# Reading an antibody interface with an EthD domain-containing protein

The starting design is an antibody Fv that meets its target, an EthD domain-containing protein from leotiomyceta, through CDR-H3 and the light-chain loops. The structures and effects described here are all model predictions, untested by experiment.

Target: MASTTSPNTSQATVLYPNTDASTFDLEYYLKTHMPLVDEHWGPKGLKGWTITKYVTADGNEPKFSIAAVLTWESDAHALDALKSEAAKIVLGDIPKFSNVEPVVMLGSVIAAKGSMS

Starting design: VH: EVQLVESGGDLVKPGGSLKLSCAASGFTFSDYWMSWVRQTPDKRLEWVATIKDDGSETYYPDTVKGRFTISRDNAKNTLYLQMSSLKSEDTAMYYCTRLPYKKWYSFDIEFYWGQGTSVTVSS VL: NIMMTQSPSSLAVSAGEKVTMNCKSSQSLFSLYPFQDYLAWYQQKPGQSPKLLIYWASDRASGVPDRFTGSGSGTDFTLTISSVQTEDLAVYYCHQFYKKPPFTFGGGTKLEIK

Computed backbone of the complex, before any changes:
């Protein structure tokens, strides 16, 4: 956990909007899409990822249903992976499990604390 | 085969009105956003209007807003442009175009263009 | 509105020469999803409708010869023809299709063959 999110690593955060008409196939996502991500981006400096399914709190639906946080060795690795031909395969697979366009943000990790379990 | 066939272009006087039509075939018309683009005599290309696939949203530049109305009839696979208060600067070849966006998940990015229909506004 | 500026407005070259033409947008056309620039190049030969040449700034449309290369990102884009052929006589337009209307065009670059 801490080694995956060390300073100077980069994160891509992918948020899938939650709307009245939105759908998300979580089984396909975890069993098919994420292995595709590992296959194509693992060799390009992807250090790891987490998937969060957001819950209803205070009776309110969350604005996003699913988030993926992908951690890369550096900003350069993340950018190179996203530019690559492999990215067309990974990003092009998204319509197979989501009927909404994700929001994507890219950033550098500036602080982390992890080995306190 | 995608086909877009424009019609209704004519010679009209300033202040006049004209309705252009575009017959679409070879694709599911109701799945696509559509636009009108014009090419003026100096060869500049100008966007004129866009309509969402279900017709619920329309967009216009300030140069034609209030004078032009884009509409569609998905049952007839036809796109329209109603033009009124025509000015000499509206003289152009008017193209019907199919936009690349049929929902966000389409990676079809090709704009398909018709042959155009000529509108001349002259006294 | 996103302004699109092309240069030069015209140029004339001999067949076999390399040409480069430029397109600048008033704001970035890049988006993290789908990690592409929303920029296309169109070719319009005399008497014809515009024809898609390049999309996503650098991807050639089907049937477009390898001598056509699109490059650039963000606000600055280039179309290069490595060895001009006589059939390349046309006006070339850049076009932004960023997210939602308005989708605007550059003023065009006229290529003439000596």
């Amino acid at each position: 956990m801490a080694s995956t999110t060390s300073p100077n690593t980069s994160q891509a955060t992918v948020l899938y909007p939650n709307t009245d008409a939105s759908t998300f196939d979580l089984e396909y996502y975890l069993k098919t899409h994420m292995p595709l991500v590992d296959e194509h981006w693992g060799p390009k400096g992807l250090k790891g990822w987490t998937i969060t399914k957001y819950v209803t709190a205070d009776g309110n639906e969350p604005k996003f249903s699913i988030a993926a946080v992908l951690t890369w060795e550096s900003d350069a690795h993340a950018l190179d992976a996203l530019k690559s031909e492999a990215a067309k395969i990974v990003l092009g697979d998204i319509p197979k499990f989501s009927n909404v366009e994700p929001v994507v943000m890219l950033g550098s990790v500036i602080a982390a604390k992890g080995s306190m379990s | 085969e995608v086909q877009l066939v424009e019609s209704g272009g004519d010679l009209v006087k300033p202040g006049g009105s004209l309705k252009l039509s575009c017959a679409a075939s070879g694709f599911t018309f109701s799945d696509y956003w559509m636009s009108w683009v014009r090419q003026t005599p100096d060869k500049r290309l100008e966007w004129v209007a866009t309509i969402k696939d279900d017709g619920s949203e329309t967009y216009y530049p300030d140069t034609v807003k209030g004078r032009f109305t884009i509409s569609r009839d998905n049952a007839k696979n036809t796109l329209y442009l109603q033009m009124s208060s025509l000015k000499s600067e509206d003289t152009a070849m008017y193209y019907c175009t199919r936009l690349p966006y049929k929902k966000w998940y389409s990676f079809d990015i090709e704009f398909y263009w018709g042959q155009g229909t000529s509108v001349t506004v002259s006294s | 509105n996103i302004m699109m500026t092309q240069s030069p407005s015209s140029l004339a070259v001999s067949a076999g020469e390399k040409v480069t033409m430029n397109c600048k947008s008033s704001q970035s056309l890049f988006s993290l999803y789908p990690f592409q620039d929303y920029l296309a190049w169109y070719q319009q030969k005399p008497g014809q409708s515009p024809k898609l040449l390049i999309y996503w700034a650098s991807d050639r449309a089907s049937g477009v010869p390898d001598r056509f290369t699109g490059s650039g990102s963000g606000t600055d884009f280039t179309l290069t023809i490595s060895s001009v052929q006589t059939e390349d006589l046309a006006v070339y337009y850049c076009h932004q299709f960023y997210k939602k209307p308005p989708f605007t065009f550059g003023g065009g670059t006229k290529l003439e063959i000596k």

Binder residues are marked HC (heavy chain) or LC (light chain) and numbered sequentially along each chain; unmarked residues belong to the target. HC Trp104 lies across Ile94, Pro95 and the loop from Asn99 to Pro102. LC Tyr33 sits between Leu91 and that loop, while LC Phe35 rests on a helix. LC Asp59 forms a salt bridge with Lys88, and LC Lys99 with Glu101.

## HC Lys102 to leucine, HC Phe107 to lysine

Problem: What do leucine in place of HC Lys102 and lysine in place of HC Phe107 do to the complex?

Solution: They are predicted to strengthen it. HC Phe107 packs against Gly92 and Pro95, whereas neither new residue makes steady contact, so the contacts leave the gain unexplained. This variant becomes the running best.

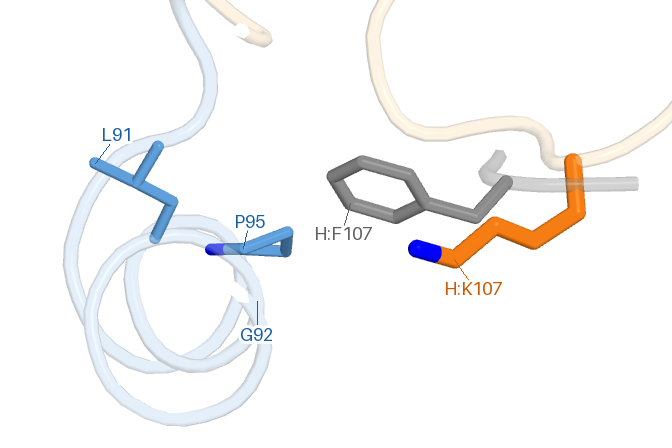
Lysine in place of HC Phe107 near Leu91, Gly92 and Pro95, with the old side chain gray, the new one orange and target residues blue. These views use one predicted model apiece and draw its polar contacts as dashes; some don't hold up in repeat predictions, and the text doesn't count them.

## LC Phe35 to leucine, LC Tyr38 to lysine

Problem: How would binding shift with leucine in place of LC Phe35 and lysine in place of LC Tyr38?

Solution: It would likely weaken sharply, and no reliable pose emerges. LC Phe35 covers Leu79, Leu82 and Lys83, a patch the smaller leucine may fill poorly. LC Tyr38 has no steady target contact but could support the loop.

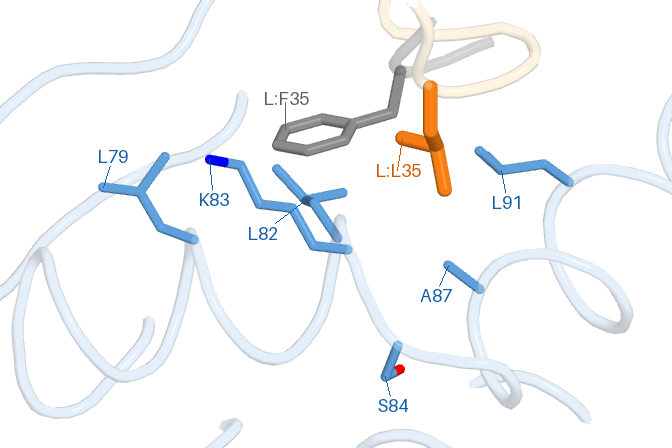
Leucine in place of LC Phe35, near Leu79, Leu82 and Lys83.

## HC Tyr105 to alanine, LC Phe35 to leucine

Problem: Is the binder improved by alanine in place of HC Tyr105 and leucine in place of LC Phe35?

Solution: It appears not; predicted binding is far worse and the pose uncertain. Alanine removes the ring lying against Pro95. Leucine at LC 35 is again suspect, though it never appears alone.

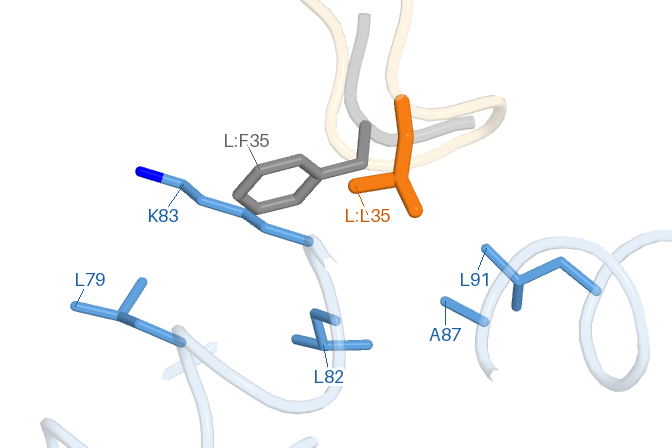
Leucine in place of LC Phe35, beside Leu79, Leu82 and Leu91.

## HC Lys107 to asparagine, LC Leu32 to tyrosine

Problem: What do asparagine in place of HC Lys107 and tyrosine in place of LC Leu32 do to the complex?

Solution: They strengthen it in the model. LC Leu32 touches Val104 and Met105; tyrosine touches Val104 and Leu106, and neighboring LC Tyr33 gains a hydrogen bond to the Leu91 backbone. A better-seated loop may be the reason, since HC 107 still makes no steady contact. Both changes join the running best.

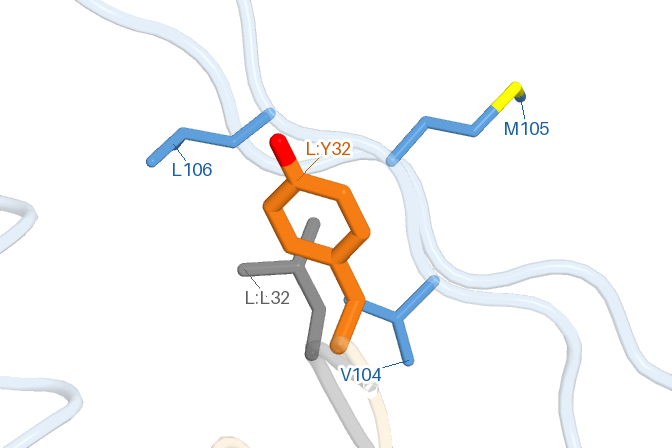
Tyrosine in place of LC Leu32, near Val104, Met105 and Leu106.

## LC Tyr33 to isoleucine, LC Phe35 to tryptophan

Problem: How would binding shift with isoleucine in place of LC Tyr33 and tryptophan in place of LC Phe35?

Solution: It would probably fall steeply, with no dependable pose. Isoleucine lacks the hydroxyl and ring of LC Tyr33, which bonds to Leu91 and packs against Ile94, Glu101 and Pro102. Tryptophan may also crowd the Leu79 and Leu82 patch.

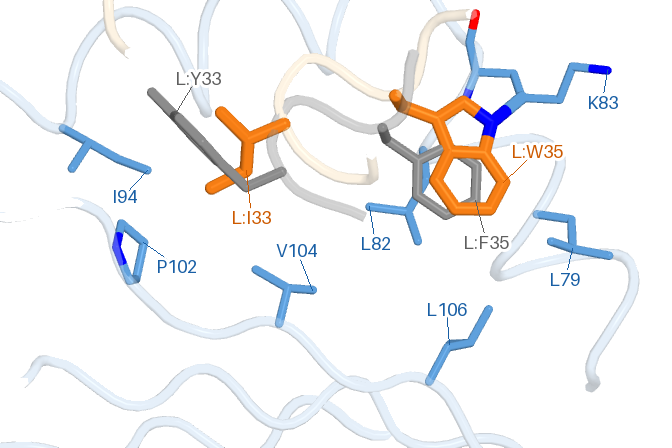
Isoleucine in place of LC Tyr33 and tryptophan in place of LC Phe35, near Leu79, Leu82, Ile94 and Pro102.

## HC Leu99 to glycine, HC Lys103 to glutamate

Problem: Is the binder improved by glycine in place of HC Leu99 and glutamate in place of HC Lys103?

Solution: It appears so; predicted binding strengthens. Neither position touches the target steadily before or after, but HC Trp104 picks up packing against Pro102. Altered flexibility or charge may help CDR-H3 settle. This variant is the new running best.

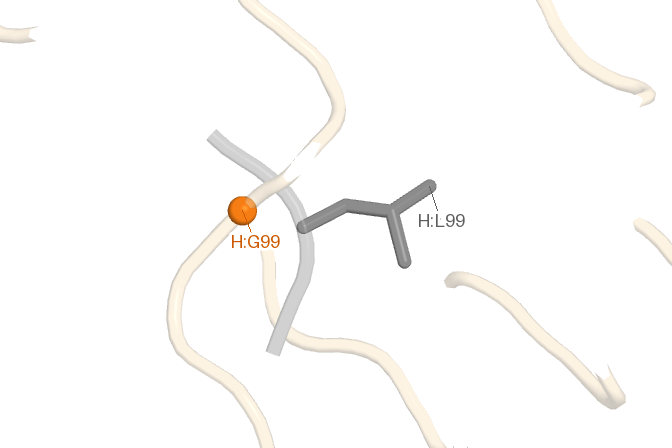
Glycine in place of HC Leu99, with no target residue close enough to draw.

## LC Tyr32 to asparagine, LC Phe35 to tyrosine

Problem: What do asparagine in place of LC Tyr32 and tyrosine in place of LC Phe35 do to the complex?

Solution: They are predicted to weaken it greatly. Yet asparagine keeps the Val104 contact and bonds to its backbone, tyrosine keeps the helix contacts, and both reach Leu106. The contacts do not explain the loss; burying polar groups against hydrophobic residues is one possible cost.

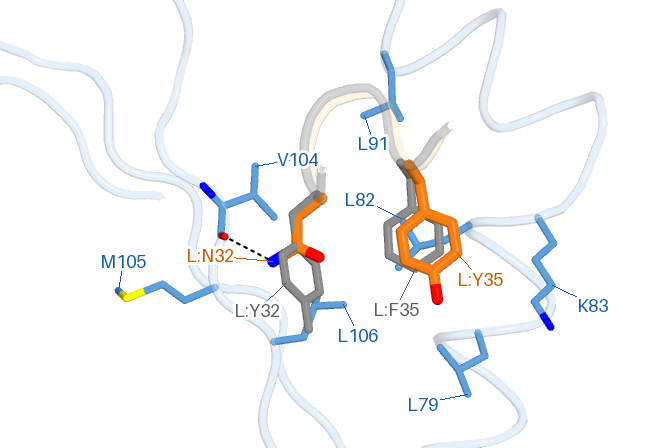
Asparagine in place of LC Tyr32 and tyrosine in place of LC Phe35, near Leu79, Leu82, Val104 and Leu106.

## HC Trp104 and HC Tyr105 to lysine

Problem: How would binding shift with lysine in place of both HC Trp104 and HC Tyr105?

Solution: It would likely be much weaker, and the model finds no convincing pose. Flexible, charged side chains are probably poor substitutes for rings covering Ile94, Pro95 and the adjoining loop.

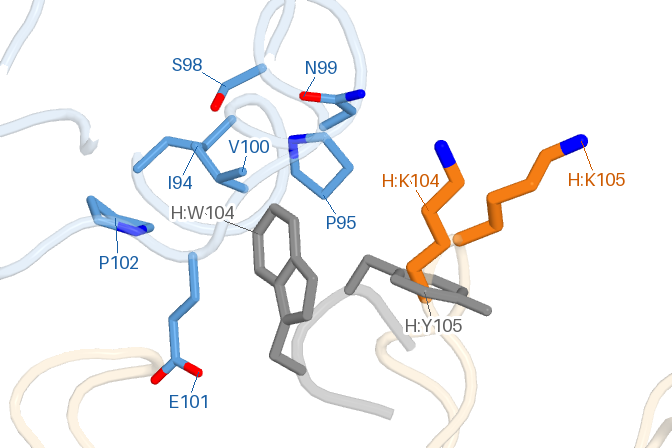
Lysines in place of HC Trp104 and HC Tyr105, laid onto the earlier design's pose near Ile94, Pro95 and Val100.

## HC Trp104 to phenylalanine, LC Tyr32 to leucine

Problem: Is the binder improved by phenylalanine in place of HC Trp104 and leucine in place of LC Tyr32?

Solution: It appears not; computed binding worsens greatly. Phenylalanine keeps most of the tryptophan's contacts but misses Pro102, and HC Tyr105 slips from Pro95 to Leu91 and Gly92. Leucine still touches Val104. The smaller ring may unsettle CDR-H3, although either change could contribute.

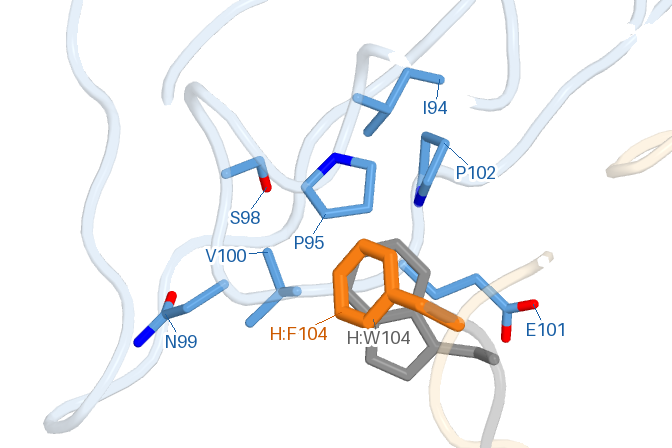
Phenylalanine in place of HC Trp104, near Ile94, Pro95 and Pro102.

## HC Trp104 to leucine, LC Phe35 to valine

Problem: What do leucine in place of HC Trp104 and valine in place of LC Phe35 do to the complex?

Solution: They weaken it severely in the prediction, leaving the pose unresolved. Both are hydrophobic, but probably too small to cover the Pro95 and Leu82 patches as the rings do.

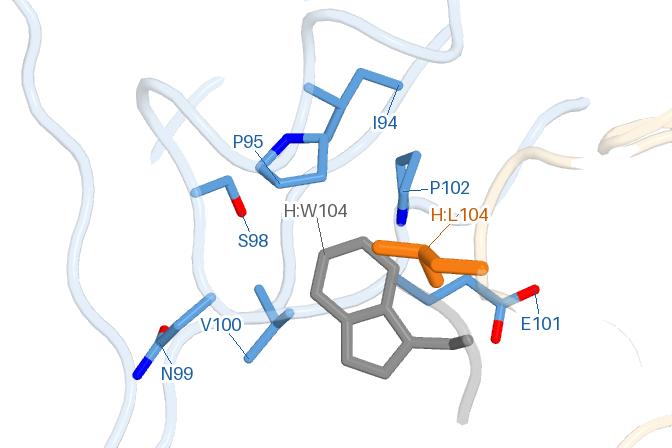
Leucine in place of HC Trp104, near Ile94, Pro95 and Val100.

## LC Tyr33 to methionine, LC Gln36 to tyrosine

Problem: How would binding shift with methionine in place of LC Tyr33 and tyrosine in place of LC Gln36?

Solution: It would probably drop substantially. Methionine loses the Leu91 hydrogen bond and the Ile94 contact, while HC Trp104 leaves Pro95 and Asn99. Where glutamine only grazes Lys88, tyrosine packs against Lys83 and Lys88, and HC Asn107 also engages Lys88. These additions apparently cannot offset the central losses.

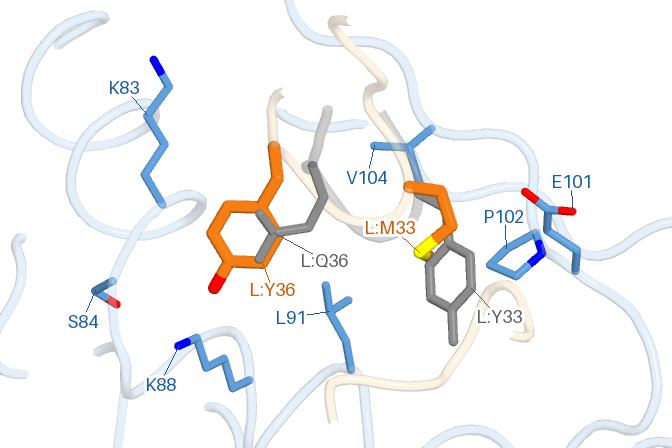
Methionine in place of LC Tyr33 and tyrosine in place of LC Gln36, near Lys83, Lys88, Leu91 and Pro102.

## HC Trp104 to asparagine, LC Asp59 to phenylalanine

Problem: Is the binder improved by asparagine in place of HC Trp104 and phenylalanine in place of LC Asp59?

Solution: It appears not; modelled binding is far poorer. Asparagine retains only Pro95. Phenylalanine packs against Ser84, Glu85 and Lys88, removing the like-charge pairing with Glu85 but also the Lys88 salt bridge. The pose shifts, and LC Tyr33 loses its hydrogen bond.

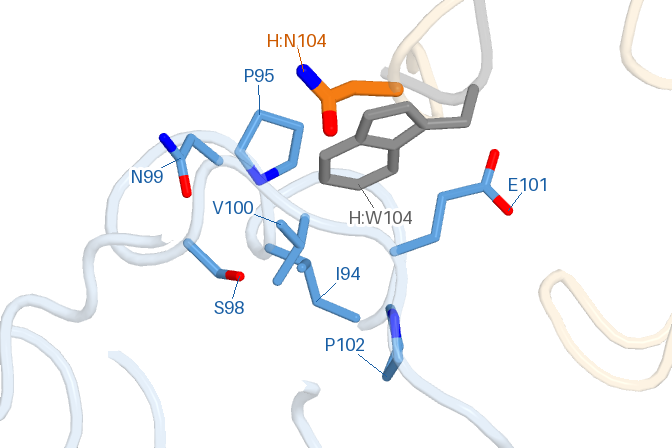
Asparagine in place of HC Trp104, near Pro95, Asn99 and Val100.

## LC Tyr33 to phenylalanine, LC Pro34 to leucine

Problem: What do phenylalanine in place of LC Tyr33 and leucine in place of LC Pro34 do to the complex?

Solution: They are expected to weaken it greatly, and no trustworthy pose results. Phenylalanine lacks the hydroxyl that presumably bonds to Leu91. LC Pro34 only brushes Leu91, but its rigidity may shape the loop.

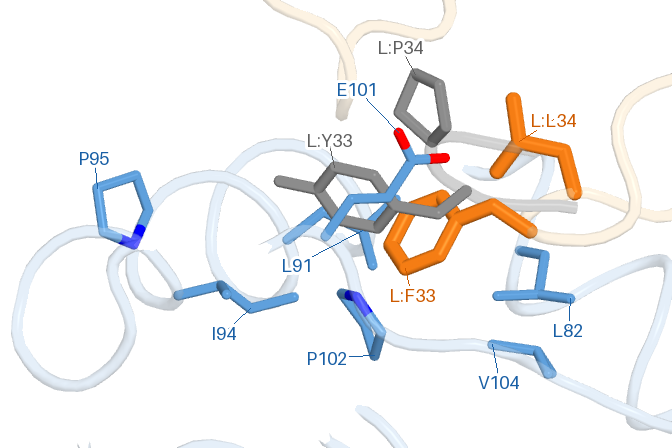
Phenylalanine in place of LC Tyr33 and leucine in place of LC Pro34, near Leu91, Ile94 and Pro102.

## HC Tyr105 to phenylalanine, LC Tyr33 to tryptophan

Problem: How would binding shift with phenylalanine in place of HC Tyr105 and tryptophan in place of LC Tyr33?

Solution: It would likely weaken drastically, with the pose in doubt. Phenylalanine could still offer Pro95 a ring, so suspicion falls more on tryptophan, which may be too bulky between Leu91 and Pro102.

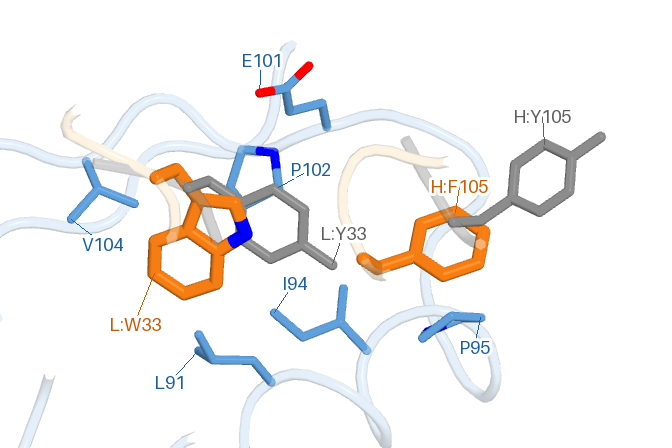
Tryptophan in place of LC Tyr33 and phenylalanine in place of HC Tyr105, near Leu91, Pro95 and Pro102.

## The final design

The best design carries HC Gly99, HC Leu102, HC Glu103, HC Asn107 and LC Tyr32. Its interface is confidently modelled, and its predicted binding is far better than at the start.

Final design: VH: EVQLVESGGDLVKPGGSLKLSCAASGFTFSDYWMSWVRQTPDKRLEWVATIKDDGSETYYPDTVKGRFTISRDNAKNTLYLQMSSLKSEDTAMYYCTRGPYLEWYSNDIEFYWGQGTSVTVSS VL: NIMMTQSPSSLAVSAGEKVTMNCKSSQSLFSYYPFQDYLAWYQQKPGQSPKLLIYWASDRASGVPDRFTGSGSGTDFTLTISSVQTEDLAVYYCHQFYKKPPFTFGGGTKLEIK

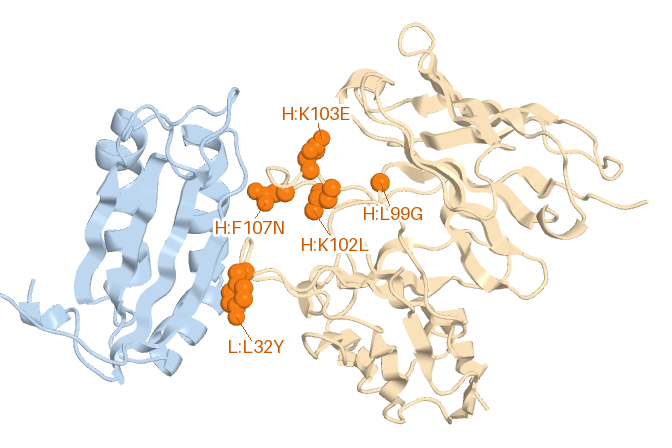
The whole final complex, target pale blue and binder pale orange, with side chains that differ from the start as orange spheres.

## What this target wants

The predictions favor aromatic side chains of particular shapes: tryptophan at HC 104 across Ile94, Pro95 and the adjoining loop, tyrosine at LC 33 bonding to the Leu91 backbone, and phenylalanine at LC 35 on Leu79, Leu82 and Lys83. HC Tyr105 on Pro95 and LC Tyr32 on Val104 support them, flanked by salt bridges from LC Asp59 to Lys88 and LC Lys99 to Glu101.

Changes come in pairs, so individual credit remains uncertain. Still, every variant replacing HC Trp104, LC Tyr33 or LC Phe35 fares far worse, even with another aromatic. The predictions favor leaving those residues intact, avoiding small or charged substitutes, and tuning the CDR-H3 positions around them.